Biochemist: The target is a KEOPS complex subunit from Methanonatronarchaeia, or possibly one domain of it, and the binder is a nanobody.

Target sequence: MREPEVMGKLELETDSPEVVYGAVEPDNLPNIKTEVTDGKVVFRYTFDNIRQAIASLDDILKCVDVAEEVDSLWK

Starting nanobody: QVQLQESGGGLVQPGGSLRLSCAASGSTSGINLMGWYRQDPGKGRELVALIFNNGVPDYAGSVKGRFTISRDNAKNTVYLEMSSLKPEDTAVYYCNARQLRDRDDREEFWGQGTQVTVSS

The two are predicted to dock like this:
Amino acid sequence: MREPEVMGKLELETDSPEVVYGAVEPDNLPNIKTEVTDGKVVFRYTFDNIRQAIASLDDILKCVDVAEEVDSLWK
Amino acid sequence: QVQLQESGGGLVQPGGSLRLSCAASGSTSGINLMGWYRQDPGKGRELVALIFNNGVPDYAGSVKGRFTISRDNAKNTVYLEMSSLKPEDTAVYYCNARQLRDRDDREEFWGQGTQVTVSS
């Protein structure tokens, strides 16, 4: 049975998009294109299957959690 | 397990420049964030600048445009280039390194500090 191709975009609005970008380390995420815009970090992705998608997006969210802790260092 | 050694502090006149260095040694493979704090006598430490392993920096508003943080990954060394120095920049500057892999694997390390004095 053929597994679905998963594609999409995640936009994260944040006061500190550069911190999120740094914490995610996008050079280590070859299936994900990451860019910084004013007030946002945008992740664009295509995965071969749902299992790959879940693991990869979980890693991104863990990195976002780290970035929020780093932002708190400024407050 | 991680040791941080600062250098480059000193006495400089207003408007002058200094370059601070922080060399990291020991078990450094997990370090993913380094930065500089500064402290006046009797006060808490103020975060000045941060830099991630990928070279992305972040700065306190009071130093943006005047200070530049950078790193040499081959030497595990972080630099703070300070220009247009003002008397209010006078402080002990501390290097800081962090392991921020996940909530259960977080470590923080400090250097001993280097004095920067900006005085006429």

What is the site like?

Structural biologist: It is mostly helical. The nanobody's CDR2 loop and nearby framework cover a hydrophobic patch formed by target V19, G22, A23, V70, L73 and W74, while CDR3 arginines pair with target D65 and E69. All structures and effects here come from a predictive model, and real binding may differ. Each mutant is built on the reference, the best design so far, and its mutations are kept only if it does better.

Biochemist: What do F52I and D102P do to the starting nanobody?

Structural biologist: Predicted affinity rises sharply, making this the reference. In CDR3, D102 has no stable partner, whereas proline nestles against target V24, K62, C63 and V66. Its neighbours R101 and R103 gain salt bridges to target E25 and D59. In CDR2, the smaller I52 keeps target G22 and A23 but gives up V19 and V70. A rigid, nonpolar proline plausibly suits its surroundings better than a carboxylate, though either mutation could be responsible.

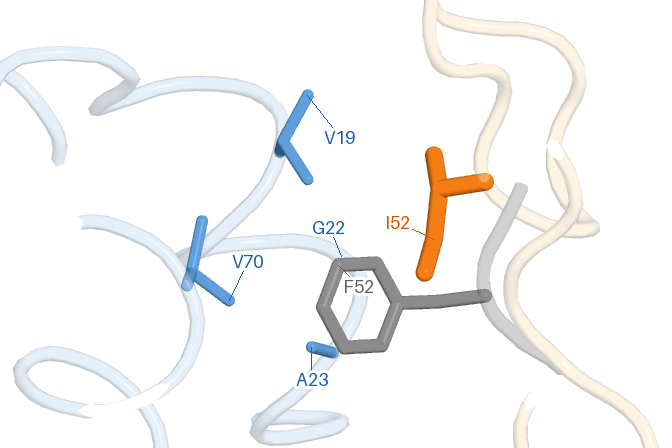
F52I beside target V19, G22, A23 and V70, with the old side chain gray, the new orange and target residues blue. Only one of the repeated predictions is pictured each time, with dashes for its possible hydrogen bonds; only those that persist from model to model count as bonds in the text.

Biochemist: How about D58N with R106T?

Structural biologist: They are predicted to weaken binding greatly. CDR2 residue 58 loses its hydrogen bond to target S16 and lies against V70 and W74 as the nanobody shifts. In CDR3, short, neutral threonine cannot reproduce the arginine's salt bridge to target E69. Both polar links may help set the orientation.

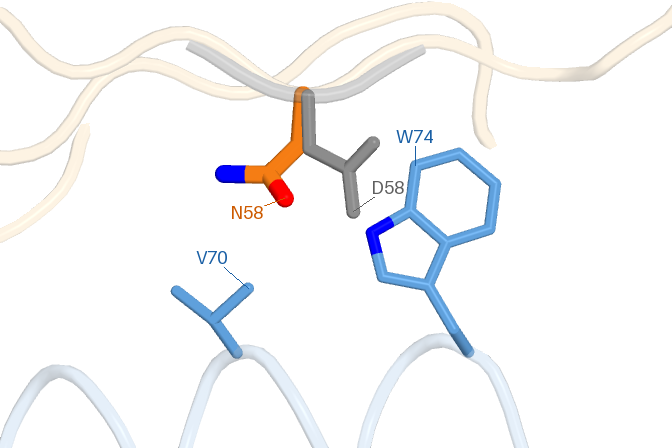
D58N near target V70 and W74, with the old binder overlaid on the new pose.

Biochemist: And L33P with P102V?

Structural biologist: That mutant is much less likely to bind, by the model. L33 in CDR1 only grazes target V19 and L73, while proline there meets V70 in an altered pose. V102 holds none of the contacts P102 makes, which suggests CDR3 has lost an anchor.

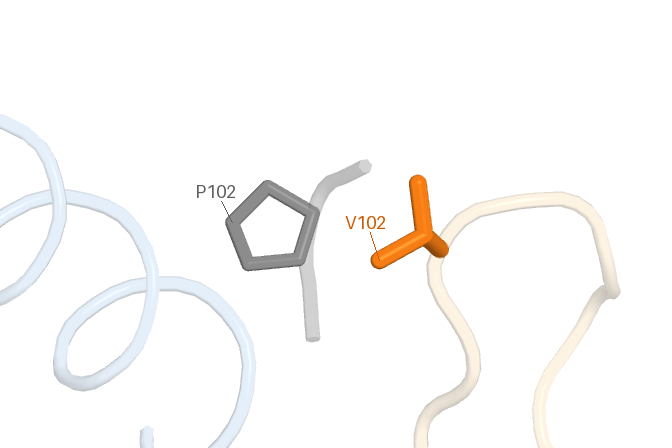
P102V, with the old binder overlaid on the new pose.

Biochemist: What happens with S29F and Q99D?

Structural biologist: Predicted affinity falls steeply. Neither position, in CDR1 and CDR3 respectively, has a lasting target contact before or after. Binder R103 loses its salt bridge to target D59 while binder D104 gains one to target K62, so the contacts offer no clear explanation.

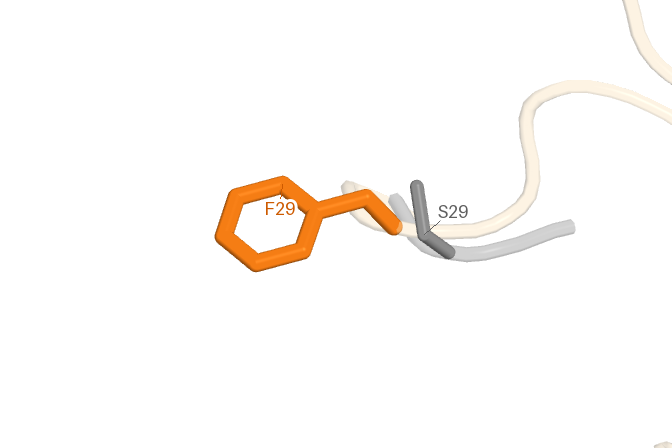
A close view of S29F on the binder.

Biochemist: What about V56L plus L100V?

Structural biologist: The model expects far weaker binding. The longer leucine in CDR2 meets target G22 instead of E18, and V100 in CDR3 adds target D65 to V66 and E69. But the nanobody moves, breaking polar links to target S16 and E25. Even conservative swaps can apparently disturb the overall fit.

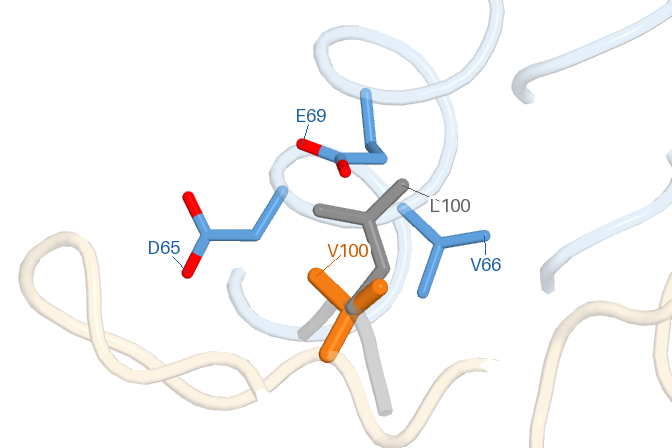
L100V with target D65, V66 and E69, the old binder overlaid on the new pose.

Biochemist: Within CDR2, what do L50A and I52M give?

Structural biologist: A large fall in predicted affinity. L50 rests against target L73 and W74, whereas alanine scarcely reaches W74, probably leaving hydrophobic surface uncovered. Methionine at 52 exchanges target A23 for V19, and binder R101 lets go of target E25.

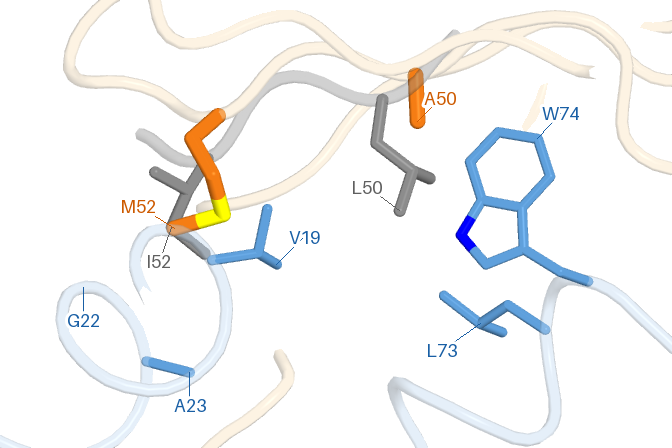
I52M and L50A among target V19, G22, A23, L73 and W74.

Biochemist: And N53R with R103G?

Structural biologist: Binding becomes far less likely, by the model. In the reference, CDR2's N53 just brushes target E25, and R103 pairs with target D59. Glycine removes that charge and may loosen the loop, but the mutant cannot be placed reliably, so its contacts are unknown.

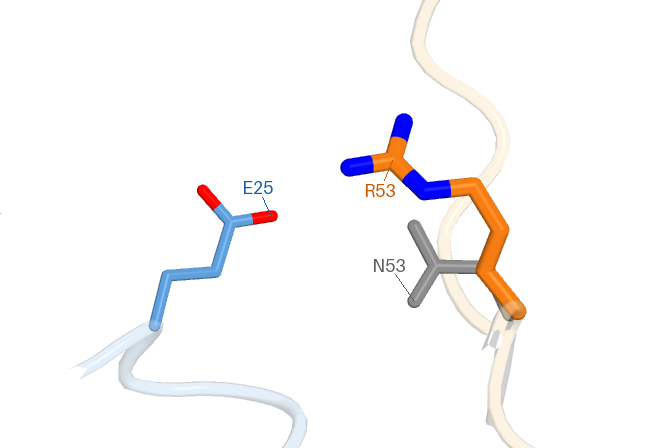
N53R near target E25, with the mutant overlaid on the earlier pose.

Biochemist: How do L100H and R106K fare?

Structural biologist: They are predicted to weaken binding substantially. Histidine trades leucine's packing against target V66 and E69 for a hydrogen bond to E69. Lysine still touches that glutamate, but without the salt bridge, and the pose changes. Preserving a charge does not guarantee preserving its pairing.

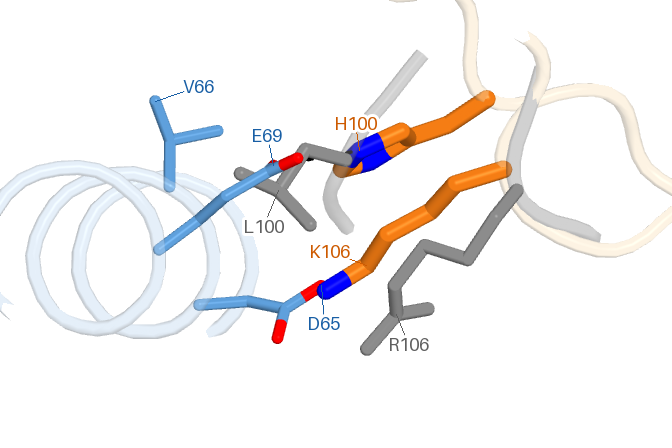
L100H and R106K with target D65, V66 and E69, the old binder overlaid on the new pose.

Biochemist: What comes of L33I and P102R?

Structural biologist: Predicted affinity drops a long way. The nanobody repositions, bringing I33 against target V66, E69, V70 and L73. R102 leaves the proline's niche for target L61 and the backbone of the target's own D58. The added CDR1 packing may simply reflect a less favourable placement.

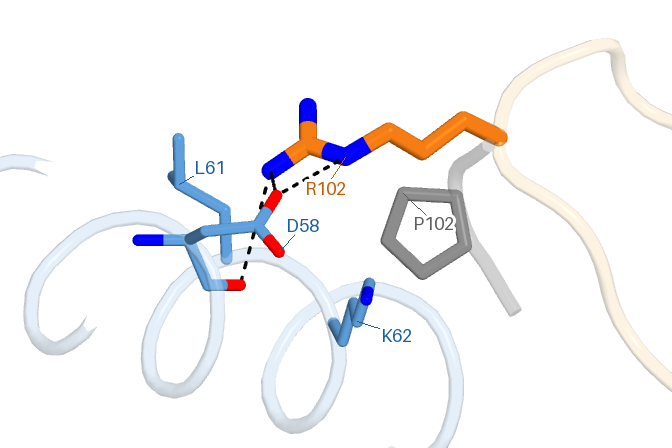
P102R with target D58, L61 and K62, the old binder overlaid on the new pose.

Biochemist: And L33F together with Y59V?

Structural biologist: By the model, this one is much less likely to bind. L33 makes only glancing contact, as does CDR2's Y59 with target W74, and no dependable pose emerges for the mutant. These residues might support the nanobody's own structure, but the contacts cannot tell us.

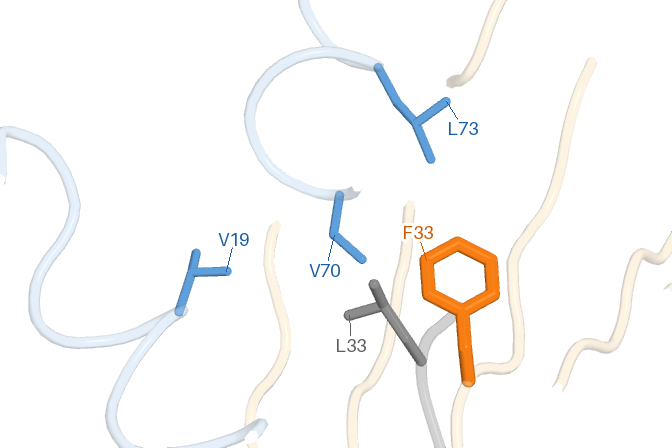
L33F beside target V19, V70 and L73.

Biochemist: What about two tyrosines, R101Y and P102Y?

Structural biologist: Predicted binding weakens sharply. Residue 101 gives up its salt bridge to target E25 and lies against K62 and V66, which the proline covers in the reference. Y102 finds no consistent partner, perhaps because its ring is too bulky for that spot.

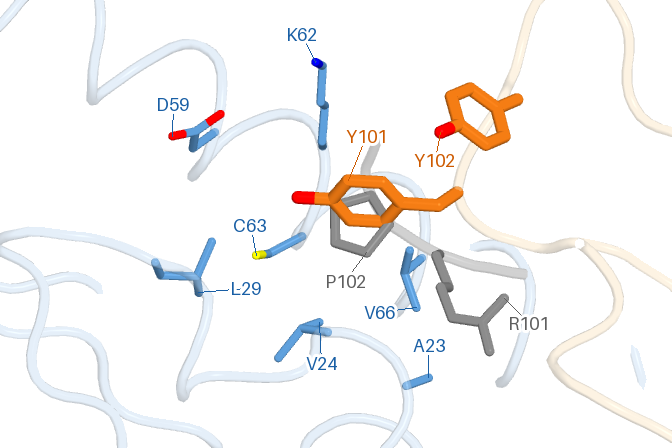
R101Y and P102Y with target residues including V24, K62, C63 and V66.

Biochemist: How does N32I with L100R compare?

Structural biologist: Its predicted affinity is far lower. In CDR1, N32 hardly reaches target A23, while isoleucine contacts A23, C63 and V66. R100 abandons target V66 and E69 for K62, C63 and a salt bridge with D59. The nanobody shifts and CDR2 loses contacts with target S16, E18 and L73, which may outweigh those gains.

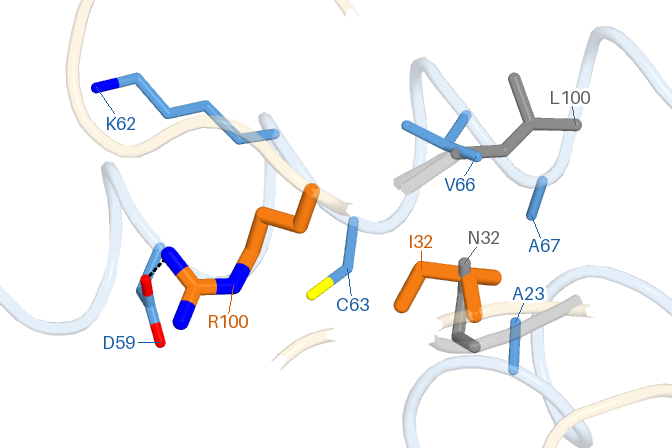
L100R and N32I near target A23, D59, K62, C63 and V66, the old binder overlaid on the new pose.

Biochemist: What if P102V comes with R103K?

Structural biologist: Predicted affinity falls, though less than for the earlier P102V mutant. Here valine retains target V24, K62 and C63, missing only V66. K103 loses the salt bridge to target D59 and merely skims N28 and L29. Valine seems a partial substitute for proline here, but the two mutations' costs cannot be separated.

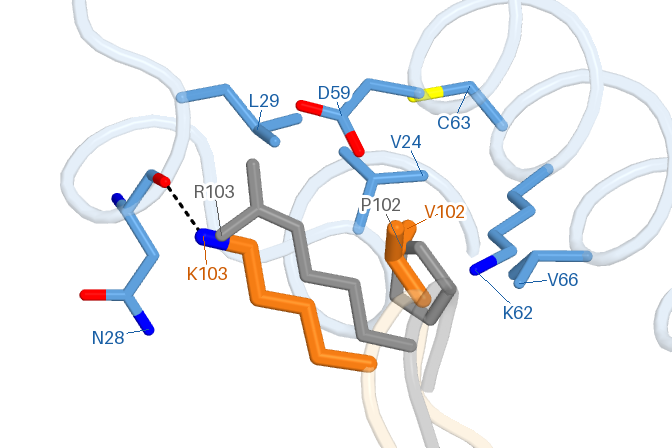
P102V and R103K with target V24, N28, L29, D59, K62, C63 and V66.

Biochemist: And two serines, V56S and D104S?

Structural biologist: They are predicted to strengthen binding, and this mutant becomes the reference. S56 still touches target E18, where a small polar group may suit better than valine. Residue 104 in CDR3 has no steady partner either way, though removing its charge could ease repulsion from an acidic target. Binder I52 gains target V19, binder R103 adds a hydrogen bond to the backbone of target D27, and binder R101 releases target E25. Which serine matters is unresolved.

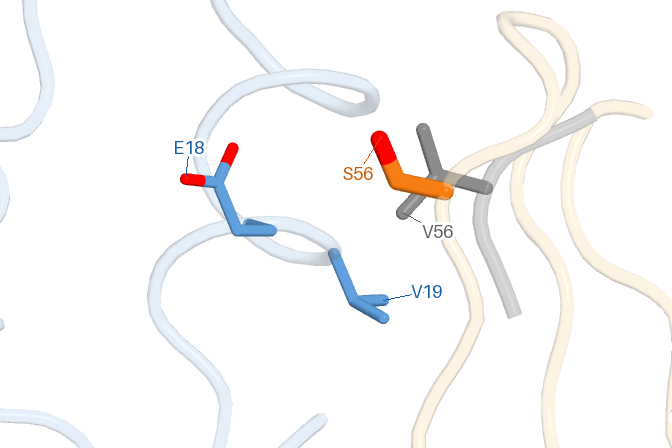
V56S beside target E18 and V19.

Biochemist: From there, what do I52T and P102R do?

Structural biologist: Predicted affinity falls heavily. The smaller, more polar T52 loses target A23. R102 keeps target K62 and C63, hydrogen bonds to N28 and the V24 backbone, and pairs with D59. Yet neither it nor binder L100 now covers target V66, so the polar gains may not repay the lost hydrophobic packing.

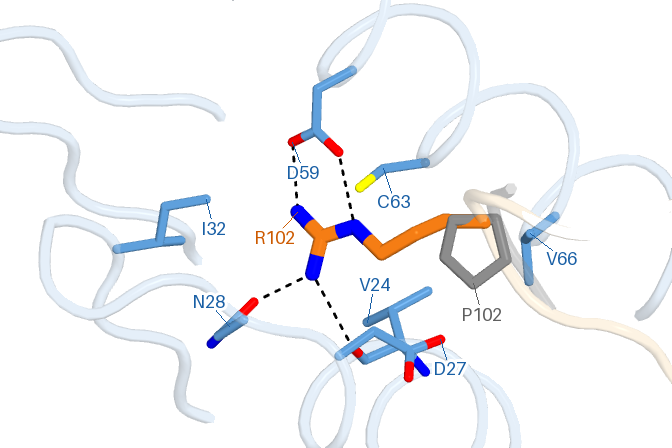
P102R among target V24, D27, N28, I32, D59, C63 and V66.

Biochemist: How about P57R and R103I?

Structural biologist: The mutant is less likely to bind, by the model. Residue 57 in CDR2 only brushes target V19 in either form. Isoleucine at 103 can supply neither the salt bridge to target D59 nor the hydrogen bond to D27, a plausible cause even though binder R101 regains target E25.

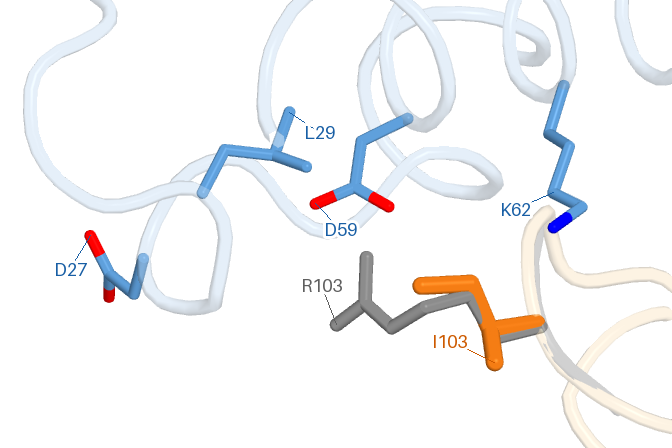
R103I near target D27, L29, D59 and K62.

Biochemist: And R98Y with P102Y?

Structural biologist: The pair is predicted to weaken binding severely. It replaces CDR3's R98, which leans on target L73, along with the proline. Two aromatic rings may be hard to accommodate, but there is no trustworthy pose to show it.

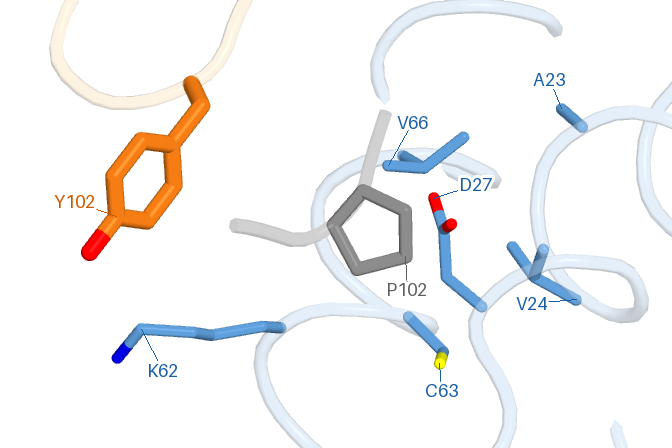
P102Y near target V24, K62, C63 and V66, with the mutant overlaid on the earlier pose.

Biochemist: Which design comes out best overall?

Structural biologist: The one carrying F52I, V56S, D102P and D104S. Its predicted affinity is far above that of the start, and its interface is confidently modelled.

Final sequence: QVQLQESGGGLVQPGGSLRLSCAASGSTSGINLMGWYRQDPGKGRELVALIINNGSPDYAGSVKGRFTISRDNAKNTVYLEMSSLKPEDTAVYYCNARQLRPRSDREEFWGQGTQVTVSS

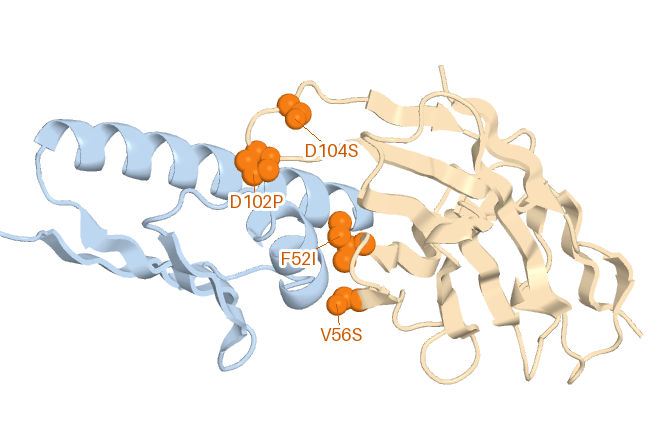
The final complex, with the target pale blue, the binder pale orange and side chains that differ from the start as orange spheres.

Biochemist: So what does this target want from a binder?

Structural biologist: The predictions favor hydrophobic packing bordered by polar links. Binder L47 and L50 cover target L73 and W74, with binder R98 also on L73, while binder I52 fits target V19, G22 and A23. In CDR3, they favor compact proline at 102 against target V24, K62, C63 and V66, and leucine at 100 on target V66 and E69. Arginines at 101, 103 and 106 pair with target D27, D59 and E69 respectively. In CDR2, small, polar S56 sits by target E18, and D58 hydrogen bonds to target S16.

They disfavor replacing P102 or L100, shrinking L50, giving up R103 or R106, and gaining contacts at the price of moving the whole nanobody. Since the mutations all come in pairs, each single-position preference remains an inference.